Scientist: The target is a homeobox domain-containing protein from Rotaria, possibly just one domain of it.

Target sequence: MVHEDFIWQFFAERAAQFVQVEKNFTNEQIQYLRQYYTTNKCPGIDEIEEIANHLNINGIIYQINLLNWFCGALIAELAVEQRRYEAKITAA

Starting minibinder: MEEKIKFLEKIEKALKFFIKQHKETIDKAKLEKSIHIKRGDDPDSPMVKKLEKAIKKQEFQNKVRKEFLQKALDLLAEAKKKSKSSSHKKKKKQ

Predicted structure:
């Protein structure tokens, strides 16, 4: 299939970054972000600003942190999908 | 093979989207930095230094995302090429 080392290197690098990104948020903020993610996994800049307003946080650095959170969440979801796929094909 | 292609397409779409969004946010951060400097703020002020650090970090991260995107595109092209060469033997089972 693909070079598995490349894919898992990518996932590992993104997962480490995602852990650091989540440290920028409180548990209540993470709960809100997870709920939002179920309805919109890929928010654009205007939607990021709406999320920031809801969380009562300001500034471009927080918008960067929010974008990094949604990117990290989607990549983490894709990593889970890849693990399930690999488990399926190795069970044969 | 189709599961590999669909997975790679999901990666491609995710990276393209976030590369674009991060670029827009980097540009906004650069604009905010320039506004501070234009109004006479010290270029070494804590806020300007924070913006510089965030910009450099996010530009590096977008470079990494672009490198992974290019690899995913190469693998996707290779997977599609293999799928076409075997299409006469293998039909969709549904």

Every structure and verdict on binding here comes from computation, not experiment.

In the first round, what happens with E to P at position 32 and Q to R at position 61 of the binder?

Colleague: The predicted effect is strongly negative. Proline, a poor helix former, loses the contact with target I60. Arginine gives up hydrogen bonds to target R14 and Q17, perhaps repelled by R14's positive charge.

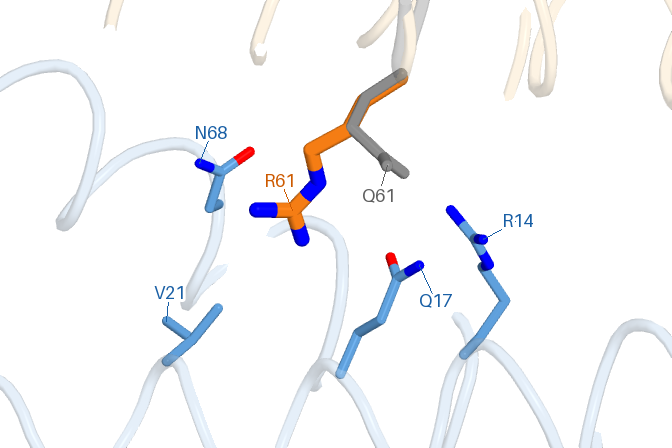
Q to R at position 61 near target R14, Q17 and N68, with old side chains gray, new ones orange and the target blue. The close-ups each come from a single predicted structure, whose polar contacts are dashed; the discussion ignores those that don't recur across predictions.

Scientist: What about I to V at position 11, F to Q at 17 and F to Y at 18?

Colleague: That comes out far behind in the prediction. V11 still only grazes target L78, and Q17 loses target P43. Y18 hydrogen-bonds to the target backbone but leaves C42 and L67, so its hydroxyl may displace a well-seated ring.

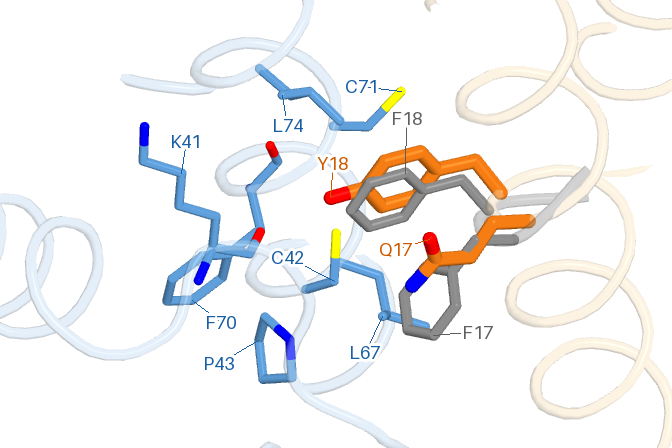
F to Y at 18 and F to Q at 17, with target C42, P43, L67 and F70.

Scientist: And K to F at position 4, L to V at 15 and K to I at 71?

Colleague: The score is essentially unchanged. Position 4 remains peripheral, the shorter V15 loses target F10, and I71 rests against target F6 as lysine did.

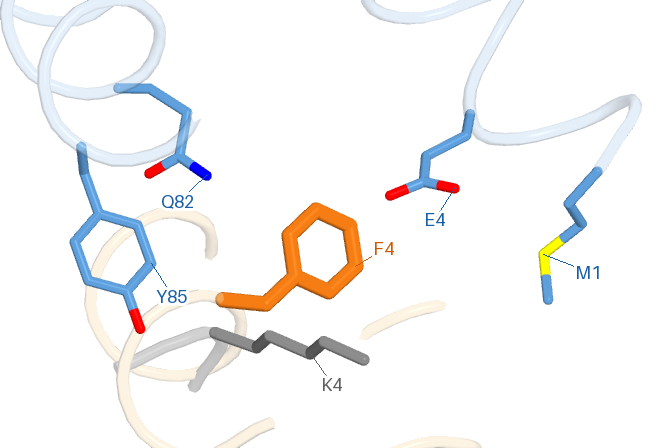
K to F at 4, near target Q82 and Y85.

Scientist: Next, T to S at position 25 and R to I at 65?

Colleague: By the score, that is greatly inferior. Without threonine's methyl group, S25 hardly reaches target I60 and I64. I65 removes a like-charge pairing with target R14, but also a hydrogen bond to target N68.

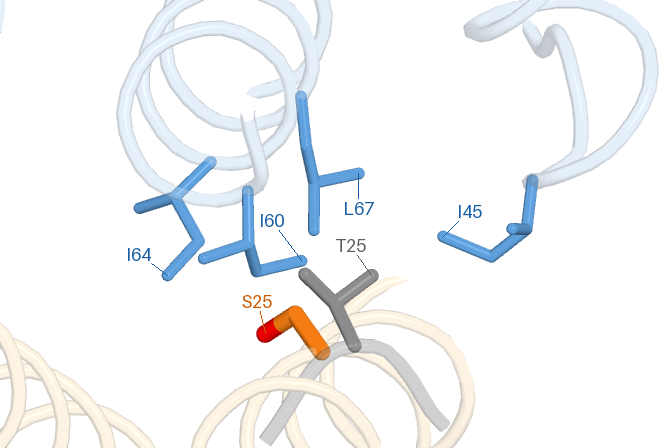
T to S at 25, with target I60, I64 and L67.

Scientist: How about F to L at position 7, F to N at 18 and R to T at 65?

Colleague: The predicted effect is negative, although T65 hydrogen-bonds to target R14. L7 loses target F11 and L78, while small, polar N18 keeps only target C71. Losing that nonpolar packing is a plausible cause.

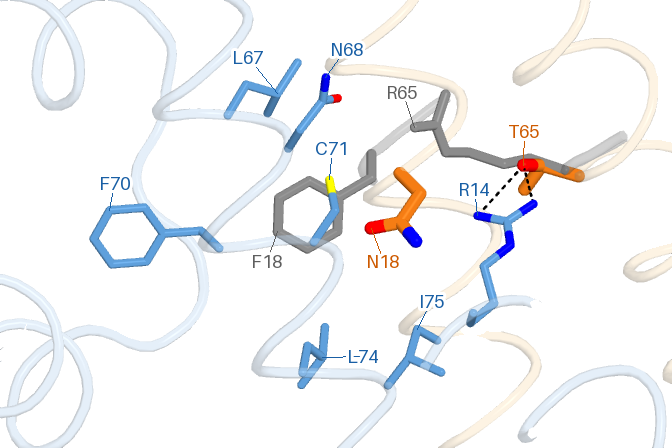
F to N at 18 and R to T at 65, with target C71 and R14.

Scientist: Suppose we take E to D at position 3, E to M at 32 and F to R at 68?

Colleague: It falls far behind in the prediction. D3 and M32 keep their contacts. R68 gains a salt bridge to target E13 but puts charge beside the target's aromatic F6 and F10, which may cost more.

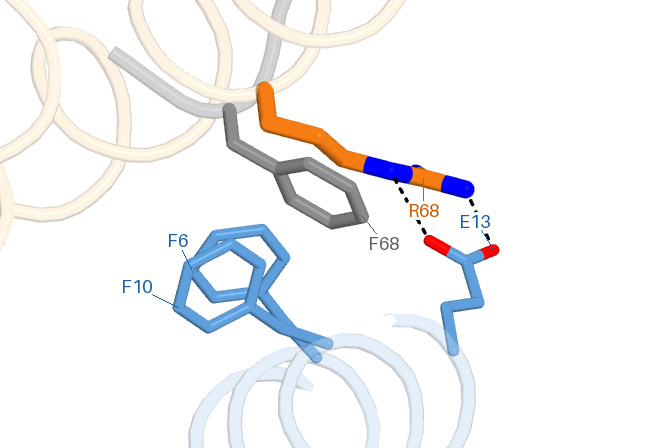
F to R at 68, with target F6, F10 and E13.

Scientist: K to H at position 4 with F to M at 18?

Colleague: That pair is inferior by the score. H4 adds a hydrogen bond to target E4 and contact with Y85. Flexible M18 shifts from target C42, L67 and F70 toward L74 and I75, suggesting that greasiness alone cannot replace the ring.

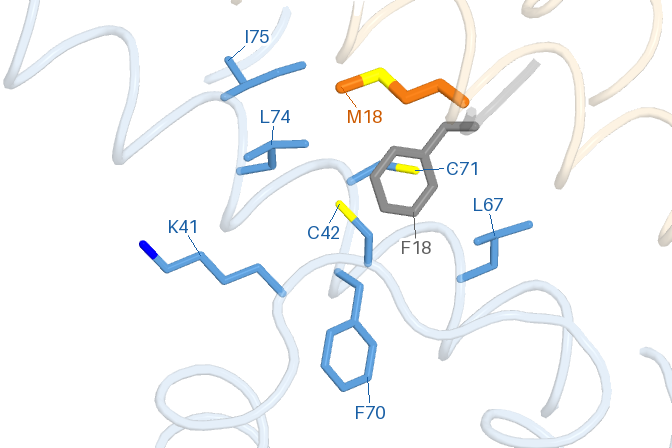
F to M at 18, with target C42, L67, F70, L74 and I75.

Scientist: What of F to A at position 18, F to A at 68 and D to P at 74?

Colleague: The variant comes out behind in the prediction. Stripped of their rings, A18 retains only target C71 and A68 only target F10. P74 has no lasting target contact but could disturb the second helix.

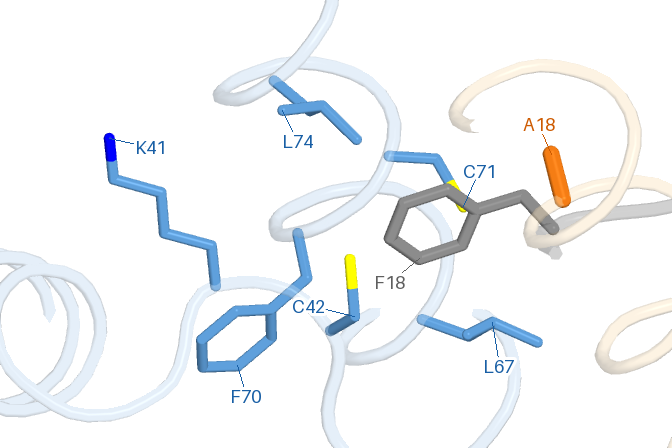
F to A at 18, with target C42, L67, F70 and C71.

Scientist: And L to A at position 15 with K to V at 50?

Colleague: The predicted effect is neutral. V50 meets target I61 as lysine did. A15 loses target F10, but binder V64 picks it up, perhaps compensating.

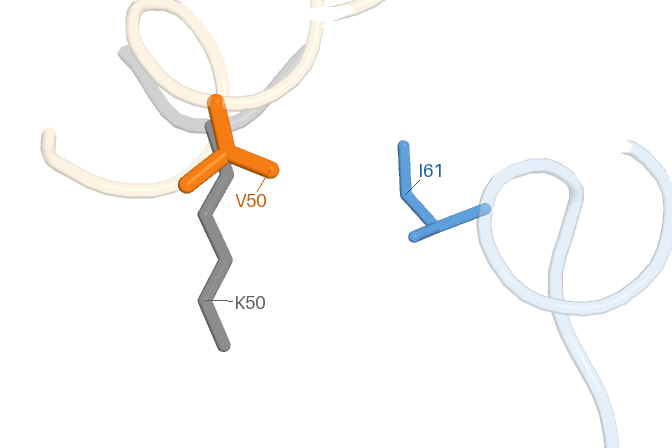
K to V at 50, beside target I61.

Scientist: Now K to W at position 10 and E to W at 32?

Colleague: The predicted effect is heavily negative, and the binder cannot be placed reliably. Tryptophan cannot reproduce K10's salt bridge to target E81, and its bulk might crowd target L78 or, at 32, I60. That remains conjecture.

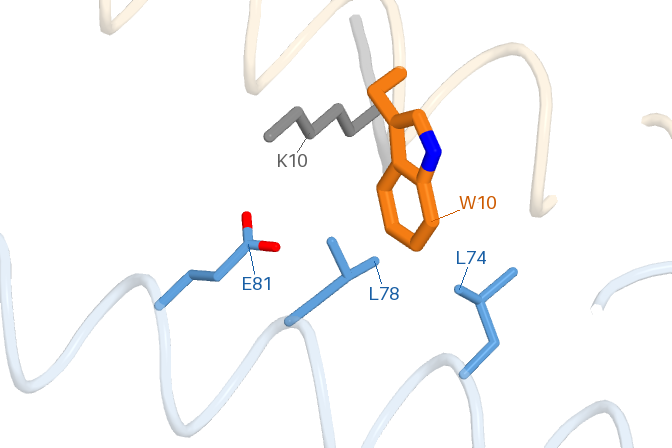
K to W at 10, overlaid on the earlier pose, with target L74, L78 and E81.

Scientist: How do K to S at position 4 and L to F at 75 fare?

Colleague: They come out ahead in the prediction and give us a new lead. S4 hardly meets the target, and F75 trades target F6 for E4. Binder I11 settles against target F11 and L78, while binder T25 moves from I60 and I64 to I45. The contacts don't reveal which change helps.

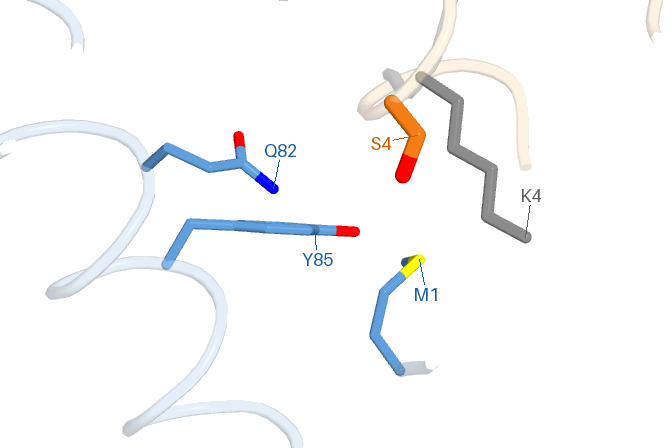
K to S at 4, near target M1, Q82 and Y85.

Scientist: On that design, E to L at position 32 and Q to I at 58?

Colleague: The result is far inferior by the score. Isoleucine cannot make Q58's hydrogen bond to target N68, and the binder docks differently, with L32 on target I7, F10 and F11, and I58 on C71 and I75. The added greasy surface may encourage this rearrangement.

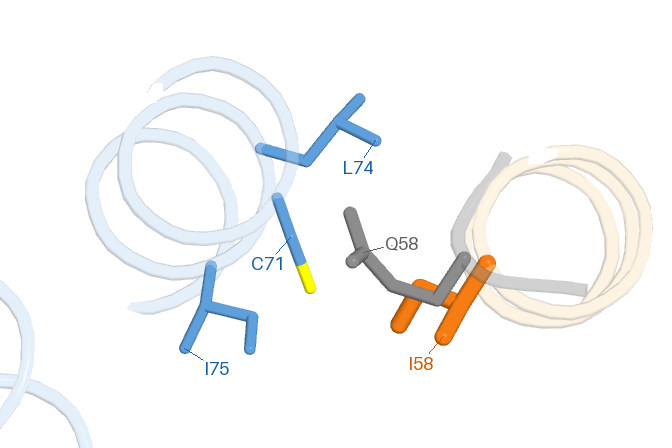
Q to I at 58, with the old binder overlaid on the new pose, near target C71 and I75.

Scientist: What about F to Y at position 7 and A to G at 72?

Colleague: This trails the current lead in the prediction. Y7 leaves the target's nonpolar F11 and L78 for E81 and Y85, possibly to accommodate its hydroxyl. G72 only skims target F6, as alanine did, and may loosen the helix.

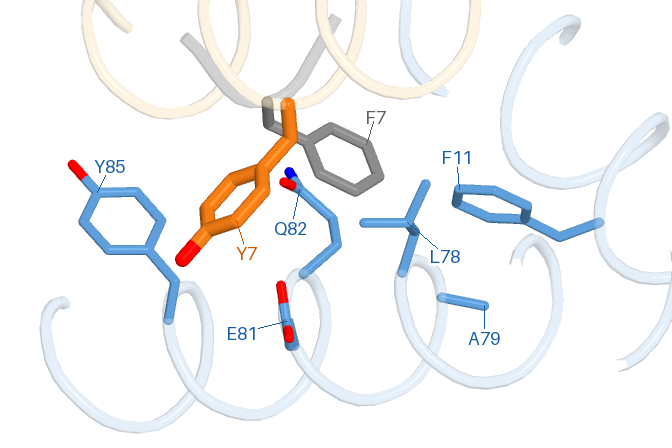
F to Y at 7, with target F11, L78, E81 and Y85.

Scientist: Then T to I at position 25, E to Q at 52 and F to L at 75?

Colleague: That is superior by the score and becomes the current lead. Where threonine packed only against target I45, I25 also reaches I60, Q63, I64 and L67, a mostly hydrophobic patch. Q52 stays off the interface, and the restored L75 meets target H3 and F6. I25 is the likeliest contributor, though it isn't tested alone.

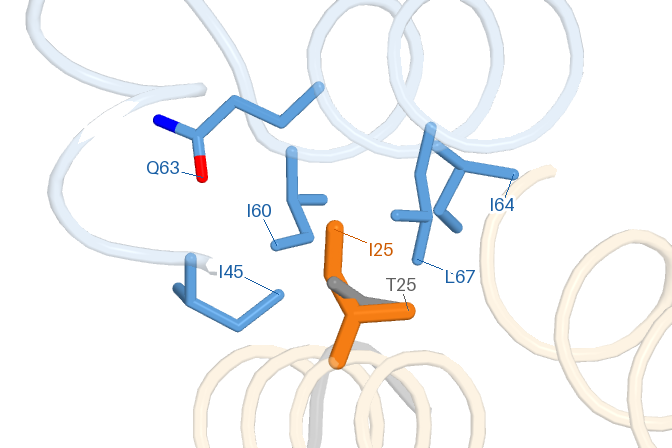
T to I at 25, with target I45, I60, Q63, I64 and L67.

Scientist: Next, F to Y at position 17, H to Y at 22 and A to I at 72?

Colleague: It draws level in the prediction. Y17 adds hydrogen bonds to the target backbone from C42 to G44, Y22 adds one to N68's backbone, and I72 reaches target F6 and I7. However, binder Q58 loses its bond to N68, and binder Q21 loses G44.

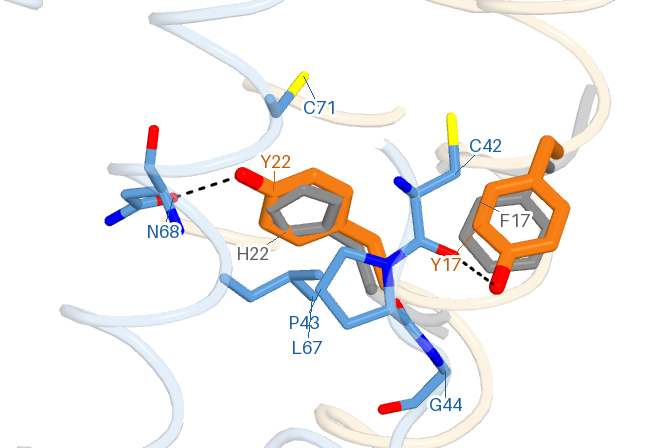
H to Y at 22 and F to Y at 17, with target C42, P43, G44 and N68.

Scientist: And just F to Y at position 17 and H to Y at 22?

Colleague: Again the predicted effect is neutral, with the same trade at the target's loop and N68. So I72 adds little, and the new hydrogen bonds may merely offset the lost contacts.

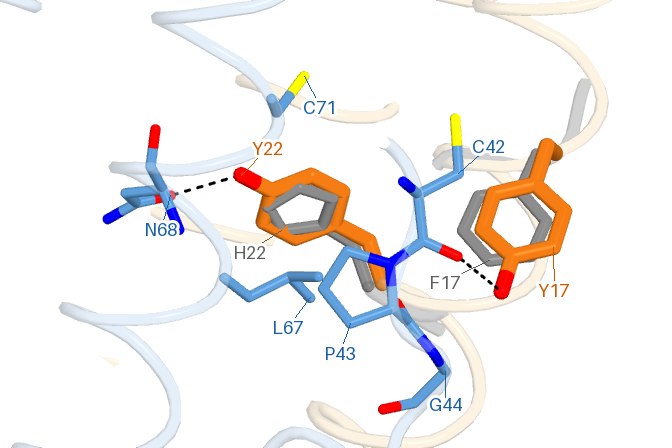
H to Y at 22 and F to Y at 17, with target P43, L67, N68 and C71.

Scientist: How about E to L at position 3, I to M at 11 and L to D at 51?

Colleague: By the score, it is inferior. M11 sits more closely against target F11 and L78, but L3 leaves target Y85 for I7 and Q82. D51 brings charge near target I60 and I61, which may be unfavorable, and binder Q58 loses its bond to N68.

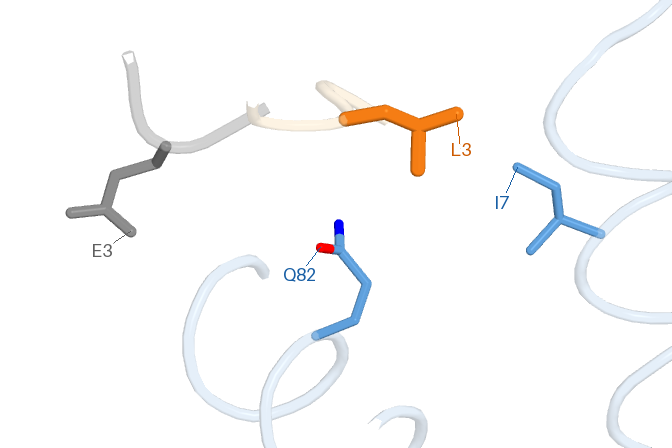
E to L at 3, with the old binder overlaid on the new pose, near target I7 and Q82.

Scientist: And L to M at position 15 with A to M at 72?

Colleague: The score barely moves. The longer side chains reach further, M15 to target F10 and M72 to target F6 and I7, but binder F7 loses target F11. The current lead stands.

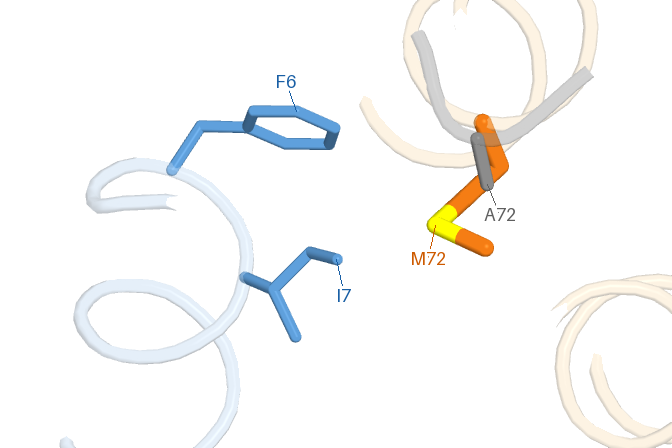
A to M at 72, with target F6 and I7.

Scientist: Which design is best overall?

Colleague: The one carrying K to S at position 4, T to I at 25 and E to Q at 52. It comes out ahead of the start in the prediction, with a confidently modelled interface.

Final sequence: MEESIKFLEKIEKALKFFIKQHKEIIDKAKLEKSIHIKRGDDPDSPMVKKLQKAIKKQEFQNKVRKEFLQKALDLLAEAKKKSKSSSHKKKKKQ

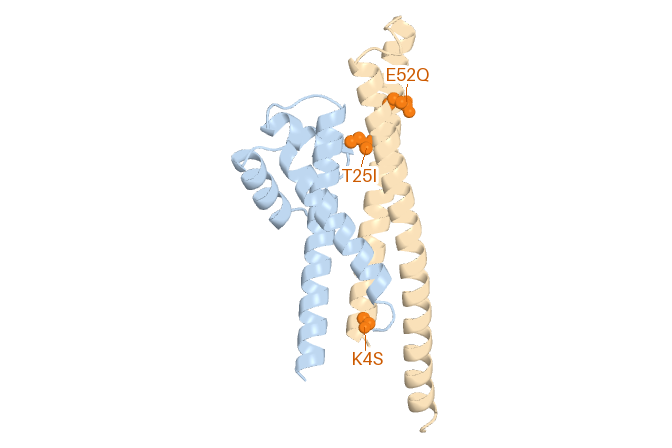
The final complex, with the target pale blue, the binder pale orange and the changed side chains as orange spheres.

Scientist: So what does this target want from a binder?

Colleague: The predictions favor phenylalanine at three binder positions: 7 against target F11 and L78, 18 against C42, L67, F70 and C71, and 68 against F6 and F10. Isoleucine at 25 suits the patch around target I45, I60 and I64. Polar partners flank this packing: binder K10 and K28 pair with target E81 and E49, binder H22 and Q58 with N68, and binder Q61 with R14 and Q17.

Positions 15, 50, 71 and 72 look tolerant, and 17 and 22 accept tyrosine together. The predictions discourage shrinking or adding polarity to the three phenylalanines, introducing helix prolines, or replacing E32. Because changes come in groups, these individual preferences remain inferences.